# Designing a minibinder for cobyrinate a,c-diamide synthase

The target is the GATase cobBQ-type domain of cobyrinate a,c-diamide synthase from Methanococcus maripaludis. Its site combines aromatic-rich loops, neighboring strands and an acidic stretch of helix.

Target sequence: KIAVAFDESFNFYYWDNFDAMEENGAKLKFFSPLNDSEVPDCDTIYLGGGYPEIFSEKLSENKSMIDSIRNFDGKIYGECGGLMYLTNSIDGKEMLKLIDANAVMTPNVQGLSYVKGTFEKDCIIGEKSKEFKAHEFHYSKLININENDFSYRINRGKGIINSMDGITSKGGDIVGGYAHQHCIGNPY

The starting binder, a 90-residue helical miniprotein: GEDDLPMTPESRALRDEIVRAIDRALEELDAPPFLIEAVRRALKAVSDTANLRVNHVIAAYQSAAREAGAPSPRIDALARRWFELQFSRI

Backbone model:
Amino acid sequence: KIAVAFDESFNFYYWDNFDAMEENGAKLKFFSPLNDSEVPDCDTIYLGGGYPEIFSEKLSENKSMIDSIRNFDGKIYGECGGLMYLTNSIDGKEMLKLIDANAVMTPNVQGLSYVKGTFEKDCIIGEKSKEFKAHEFHYSKLININENDFSYRINRGKGIINSMDGITSKGGDIVGGYAHQHCIGNPY
Amino acid sequence: GEDDLPMTPESRALRDEIVRAIDRALEELDAPPFLIEAVRRALKAVSDTANLRVNHVIAAYQSAAREAGAPSPRIDALARRWFELQFSRI
């Protein structure tokens, strides 16, 4: 019961990950933050990578979807573009405001690496002390970070700040990271 | 450095095989235009200096192929080999 954001603004996914999720018993429902009015019934929202900065005006204007996600009582995981959507804004355009930080686009790459990391605690996508391998590729960064909780550390790569990634809010129900997970690198 | 992995002959050979297979498959894929265009943009961005752009090609292709109902077991296997190869290096 996972609602997956999938449209022109959120389309960076490995289908291998979806196959792995389904093999573990998950049911996937796809929805469009750009075009739909509400998130479908689900236990978890998955906001993947993509180009929310290109569609930030349209995302910001879809107040019905924003309210639906803000009022969602479950787990939310965002990667890269999904992380940016979870913050207060992307380059000044209002987003979900579920993670107290602001995303800004930069002319130079801020993270470009195959990533090795370690979960500092149990979270939506991993167990404390387990290592994972992933990648990051982003031309954005977070500023005005007012969250103190990060679920995983980046041993190789950049992450969000101070080699930390997986910025976390609502007691662990919301996790966002720049690392793009792949089932070969993170079987969870 | 830590930011990207050097392009080795093994990685280059696998990348070239992946790119050729996807490029051929793309010509017959009946998928939404924004997915087809994402694959074309990713293919154009492939270079010898950025292993990570192969990841973009794989992701874009897999999405387009599944929406078209035409996944390729061969390309999916090549993609798994790509991730296994790159992750073994870190």

All structures and binding outcomes here come from computer models, not measurements. Each step mutates the binder and is compared with the parent sequence, the best design so far.

## Helix 3 and its neighbors

Step 1. Binder F34 rests against target D7 and E8, and binder F83 against target Y14, H182 and I184. What do F34R and F83H do?

Prediction: The pair is computed to be favorable and enters the parent sequence. R34 forms a salt bridge with target E8, while H83 keeps target Y14 and H182. Arginine plausibly suits the acidic loop better than a greasy ring, though either mutation could be responsible.

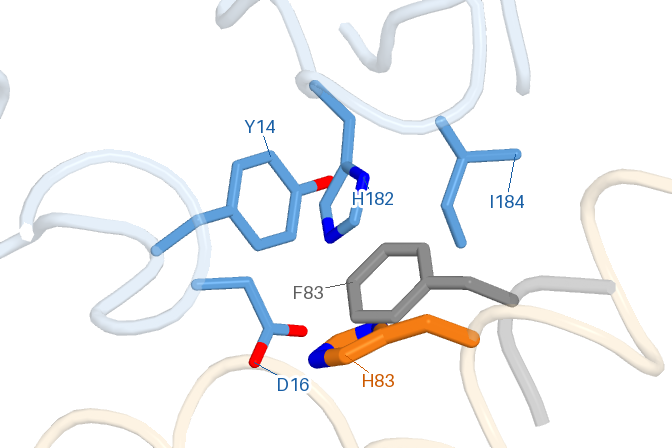
F83H near target Y14, D16, H182 and I184, with the old side chain gray, the new one orange and target residues blue. Dashes in these pictures mark polar contacts in a single prediction; some don't hold up in repeat predictions, and the text doesn't count them.

Step 2. Binder N55 touches target F12 and hydrogen-bonds to Y114; binder S63 touches target F6 and hydrogen-bonds to W15. How do N55F and S63F fare?

Prediction: Predicted affinity decreases, so the parent stays. F55 meets target F12, Y13, Y14 and H135, and F63 meets target F6, D7, E8 and N11. In this background, the added packing may not repay the lost hydrogen bonds.

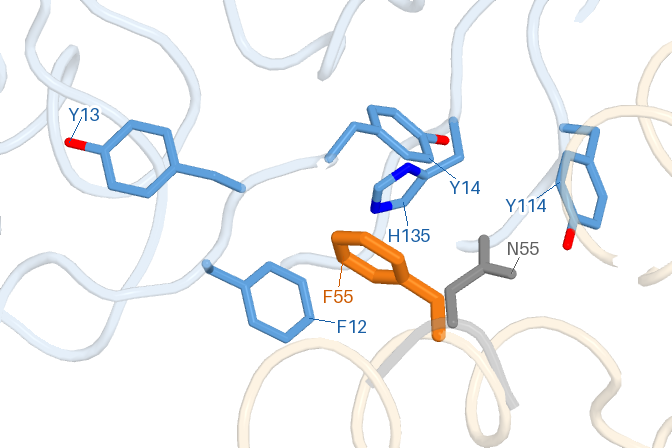
N55F among target F12, Y13, Y14, Y114 and H135.

Step 3. Binder E2 grazes target L112, R53 lies against target F137, R80 brushes target D16, and H83 contacts target Y14 and H182. What follows from E2Q, R53G, R80L and H83E?

Prediction: The set is computed to be unfavorable and is dropped. L80 packs against target D16 and I184, and E83 hydrogen-bonds to target H135 but leaves Y14. G53 loses target F137, so reduced aromatic contact may be the cost.

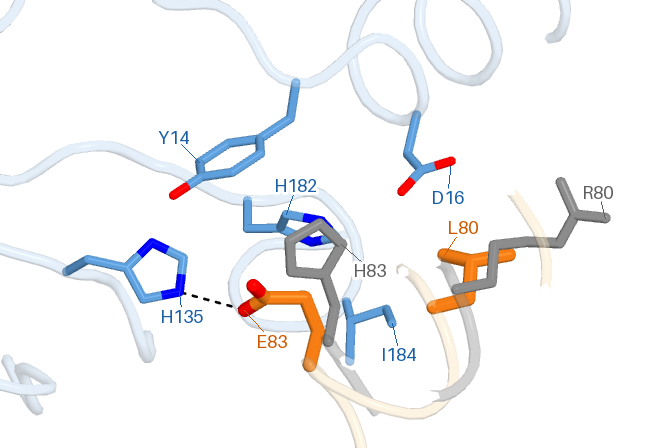
H83E and R80L with target Y14, D16, H135, H182 and I184.

Step 4. Binder N55 and S63 still hydrogen-bond to target Y114 and W15, while binder E84 touches target I184 and Q86 touches target Y114. What if N55F and S63F come with E84Q and Q86G?

Prediction: Predicted affinity increases, and all four are carried forward. F55 nestles among target F12, Y14, Y114 and H135, F63 covers the target's F6 loop, and Q84 keeps target I184. Binder E2 and D4 gain hydrogen bonds to target Y139 and the Y114 backbone. The difference from step 2 lies in E84Q, Q86G or both; perhaps trimming residue 86 lets F55 settle against target Y114.

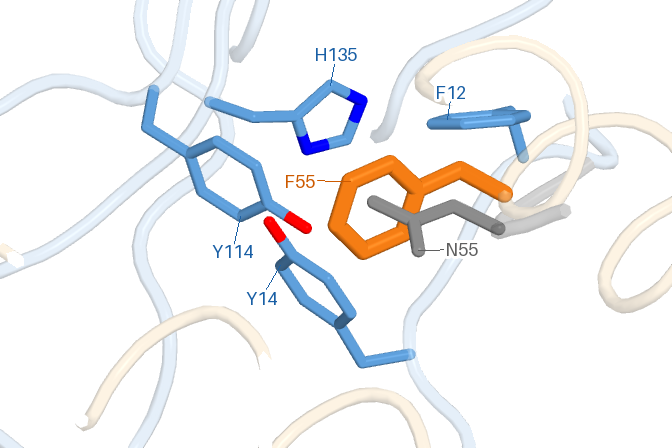
N55F among target F12, Y14, Y114 and H135.

Step 5. Binder F55 sits in that aromatic cluster, A59 touches target F12, E2 contacts target L112 and Y139, and L29 has no lasting target contact. Where do E2D, L29E, F55V and A59N lead?

Prediction: Predicted affinity decreases sharply; the parent is kept. V55 reaches only target H135 and F137, and D2 loses the bond to target Y139. Both side chains are probably too short for their former partners.

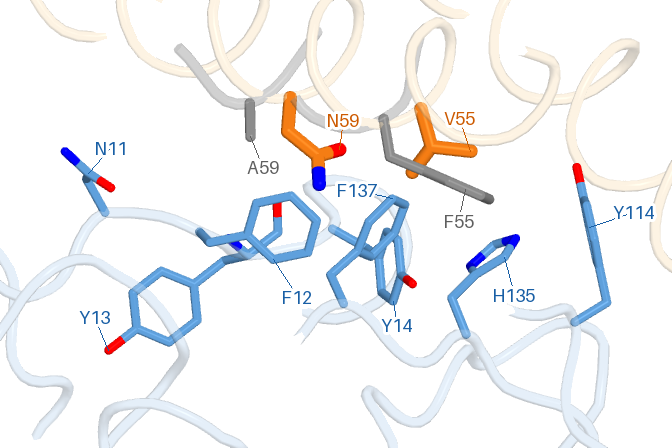
F55V and A59N near target F12, Y14, Y114, H135 and F137.

## The target's strands and aromatic loops

Step 6. Binder H56 touches target F12 and F137, and A59 touches target F12. Binder F87 contacts target Y14, Y114, K133, A134 and H182, and I90 contacts target Y114, K116, K133 and R156. What comes of H56L, A59G, F87H and I90V?

Prediction: Computed to be strongly unfavorable, the set is discarded. No reliable bound arrangement emerges, so the new contacts are unknown. Shrinking several packed side chains together may remove too much nonpolar surface.

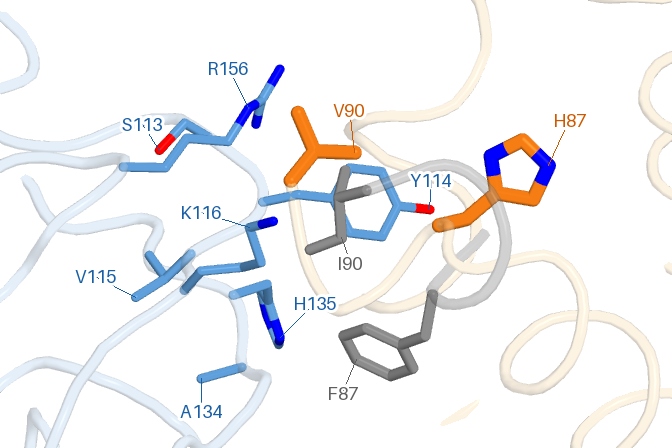
F87H and I90V laid onto the parent's pose, near target Y114, K116, A134 and R156.

Step 7. Binder L5 leans on target Y114, F63 covers the target's F6 loop, R66 touches target F6 and W15, and E67 skims target F6. How does the complex respond to L5F, F63N, R66Y and E67A?

Prediction: Predicted affinity decreases steeply, and the parent stands. The model cannot place this binder with confidence. Losing the F63 ring is a possible cause, but no dependable contacts confirm it.

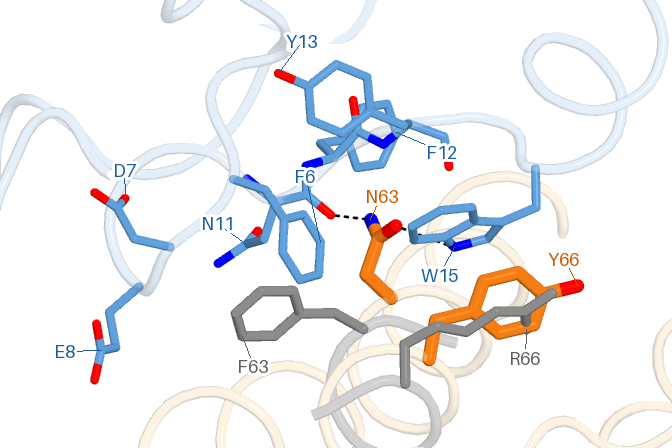
F63N and R66Y near target F6, D7, E8, N11 and W15.

Step 8. Binder L52 lies across target L112, S113, Y114 and F137. Binder H56 touches target F12 and F137, Q84 touches target I184, and F87 spans target Y14 to H182. What about L52S, H56I, Q84L and F87Q?

Prediction: The combination is computed to be highly unfavorable and is set aside. S52 and Q87 hydrogen-bond to target H135 and H182 respectively, but both leave Y114. I56 loses target F12, and L84 loses target I184. The new polar bonds seemingly cannot replace so much packing.

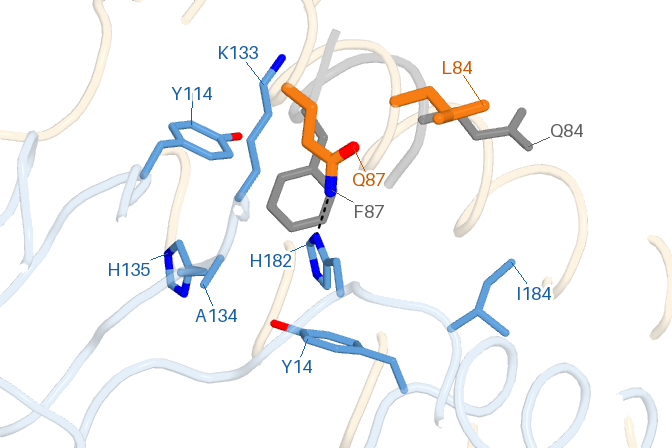
F87Q and Q84L with target Y14, Y114, K133, H182 and I184.

Step 9. Binder H83 now hydrogen-bonds to target D16 besides touching Y14 and H182. Binder F55 occupies the aromatic cluster, while S11 and L29 have no regular target partner. What is the effect of S11E, L29Q, F55N and H83D?

Prediction: A large decrease in predicted affinity leaves the parent in place. N55 retains only target F12, and D83 puts a negative charge beside target D16. Lost packing and repulsion probably both contribute.

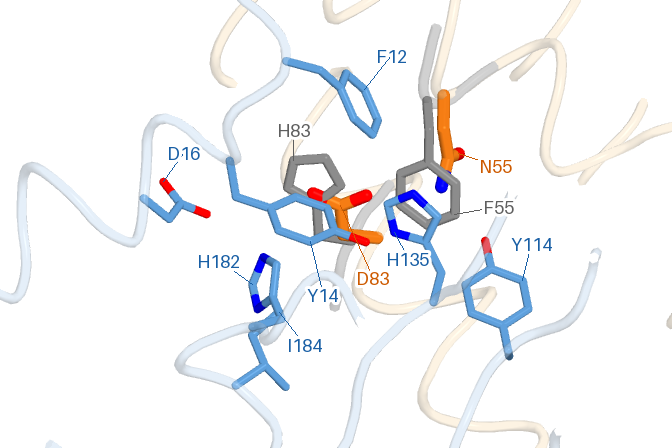
H83D and F55N near target F12, Y14, D16, Y114 and H182.

Step 10. Binder D3 grazes target L112, F63 covers the target's F6 loop, H83 bonds to target D16, and F87 reaches target Y14, Y114 and H182. How do D3N, F63A, H83F and F87L compare?

Prediction: They are computed to be very unfavorable and are not kept. A63 hardly reaches the loop, F83 cannot hydrogen-bond to target D16, and L87 keeps target Y114 but loses Y14 and H182. Nonpolar character alone appears insufficient here.

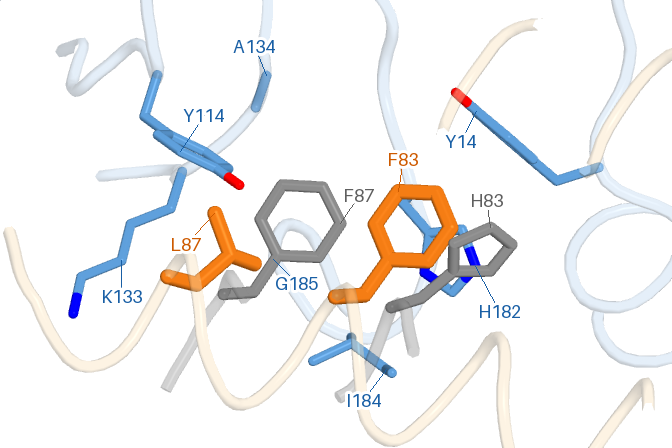
F87L and H83F with target Y14, Y114, K133, H182 and I184.

Step 11. Binder D3 and G86 lightly touch target L112 and Y114 respectively. Binder L52 covers the target's L112 strand, and I90 lies by target Y114, K116, K133 and R156. What happens with D3G, L52A, G86P and I90K?

Prediction: Predicted affinity decreases greatly, with no trustworthy pose, so the parent remains. Proline could disrupt helix 4, lysine would face positive target residues, and alanine offers less packing, but these are only conjectures.

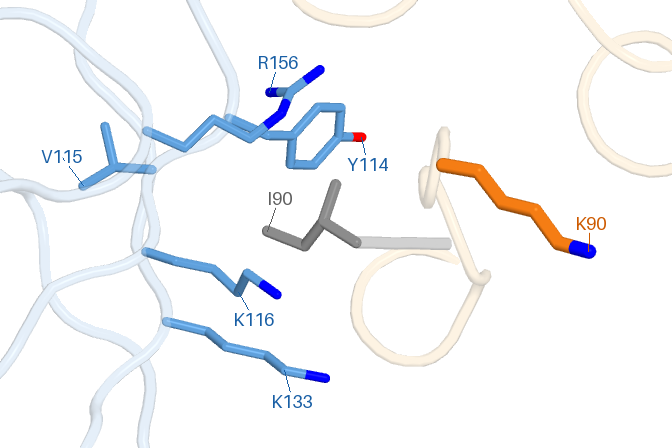
I90K laid onto the parent's pose, near target Y114, K116, K133 and R156.

Step 12. Binder L35 touches target E8, E67 skims target F6, and F87 and I90 share target Y114 and K133. What do L35I, E67A, F87V and I90F bring?

Prediction: This variant is computed to be unfavorable and is passed over. V87 holds only target K133, while F90 adds target V115 but loses R156. Binder E2 and D4 also lose their hydrogen bonds. A ring at 90 apparently does not replace the one at 87.

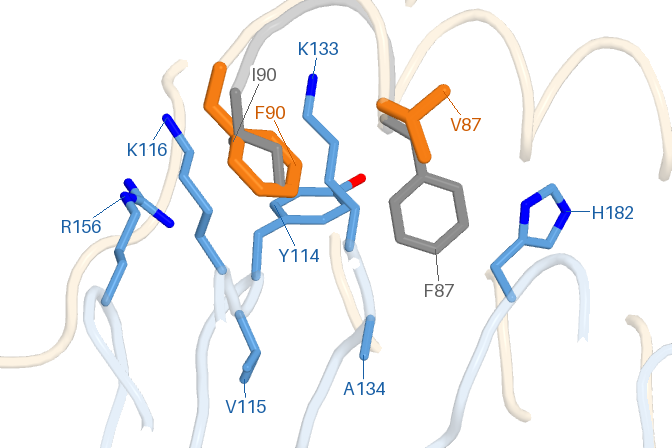
I90F and F87V near target Y114, V115, K133, R156 and H182.

## The binder's body, rim and contact face

Step 13. Binder E28, V39, L43 and S72 make no sustained contact with the target. How do E28D, V39A, L43G and S72D play out?

Prediction: Predicted affinity increases, and all four join the parent sequence. None of the new residues holds a target contact, though binder H83 now also packs against target D16. The contacts do not explain the gain; a shift in the binder's fold is possible.

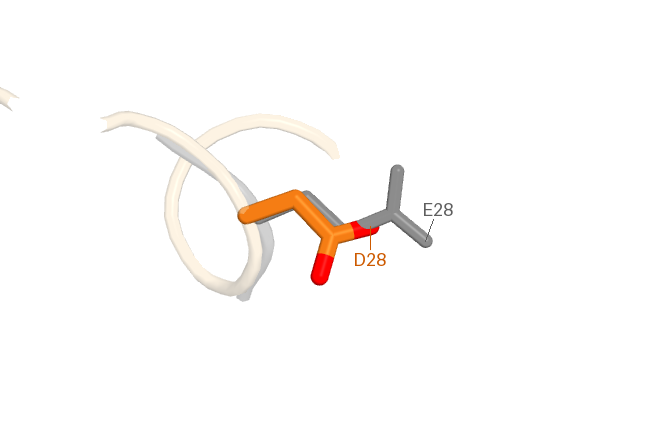
E28D, with no target residue close enough to be drawn.

Step 14. Binder D3 brushes target L112, and F55 contacts target F12, Y14, Y114 and H135. What results from D3I and F55W?

Prediction: The pair is computed to be strongly unfavorable and is left behind. I3 has no stable partner, W55 trades target Y114 for H180, and binder H83 parts from target D16. Tryptophan may be too bulky to sit as phenylalanine does.

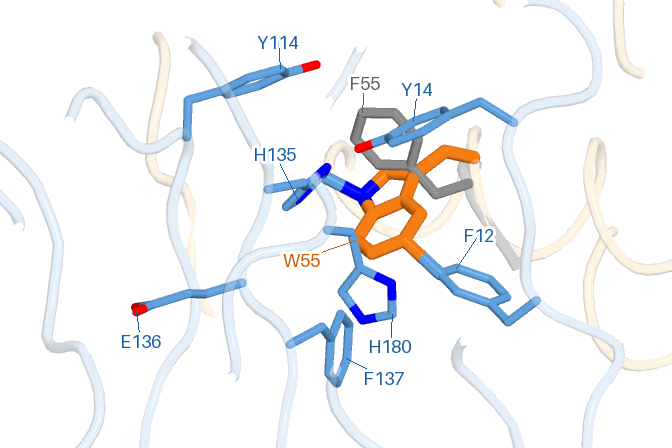
F55W among target F12, Y14, Y114, H135 and H180.

Step 15. Binder D4 contacts target S113 and Y114 and forms a salt bridge with target R156. Binder R53 touches target F137, R66 touches target F6 and W15, and S88 has no firm partner. What about D4T, R53G, R66F and S88I?

Prediction: Predicted affinity decreases substantially, so the parent holds. F66 adds target F30 and I88 grazes target K133, but T4 loses the salt bridge and G53 leaves target F137. Those losses likely outweigh the gains.

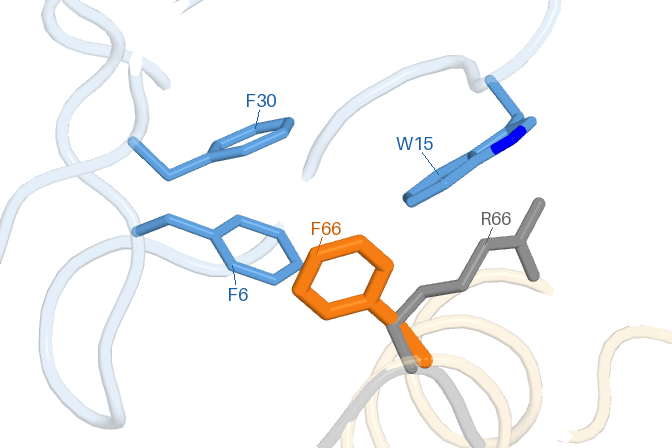
R66F beside target F6, W15 and F30.

Step 16. Binder L52 lies across target L112, S113, Y114 and F137, and R53 also touches target F137. How do L52M and R53Y fare?

Prediction: Together they are computed to be very unfavorable and are rejected. Both keep the same partners, so local contacts explain little. Binder H83 loses target D16 and I90 loses its backbone bond to target K133, suggesting that the binder shifts.

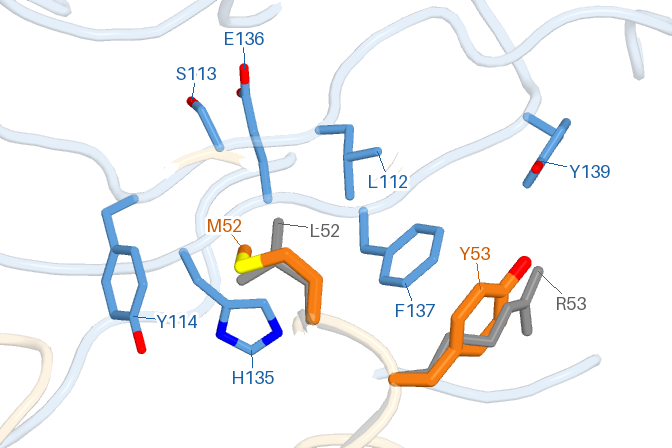
L52M and R53Y near target L112, S113, Y114 and F137.

## What the target wants

The best design carries the mutations of steps 1, 4 and 13. Its modeled interface is confident, and its predicted affinity is far above that of the start.

Final sequence: GEDDLPMTPESRALRDEIVRAIDRALEDLDAPPRLIEAARRAGKAVSDTANLRVFHVIAAYQFAAREAGAPDPRIDALARRWHQLGFSRI

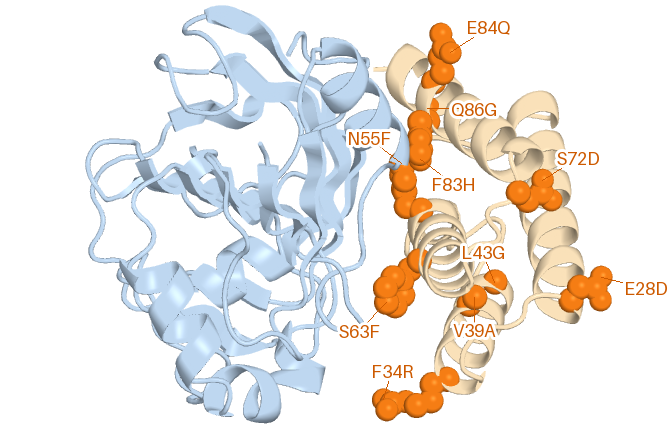
The final complex, with the target pale blue, the binder pale orange and side chains that differ from the start as orange spheres.

Because mutations come in groups, preferences at single positions are inferences. The predictions favor phenylalanine at binder 55, among target F12, Y14, Y114 and H135, and at 63, on the target's F6 loop, provided they come with Q84 and G86. They also favor phenylalanine at 87, spanning target Y14, Y114 and H182. Binder L52 and I90 supply aliphatic packing on the target's strands, while R53 and H56 cover target F137.

Around this core, the models favor complementary polar groups: binder R34 against target E8, H83 against target D16, D4 against target R156, and E2 against target Y139. They disfavor smaller or polar replacements for the packed nonpolar residues, tryptophan at 55, an acid at 83 and glycine at 53.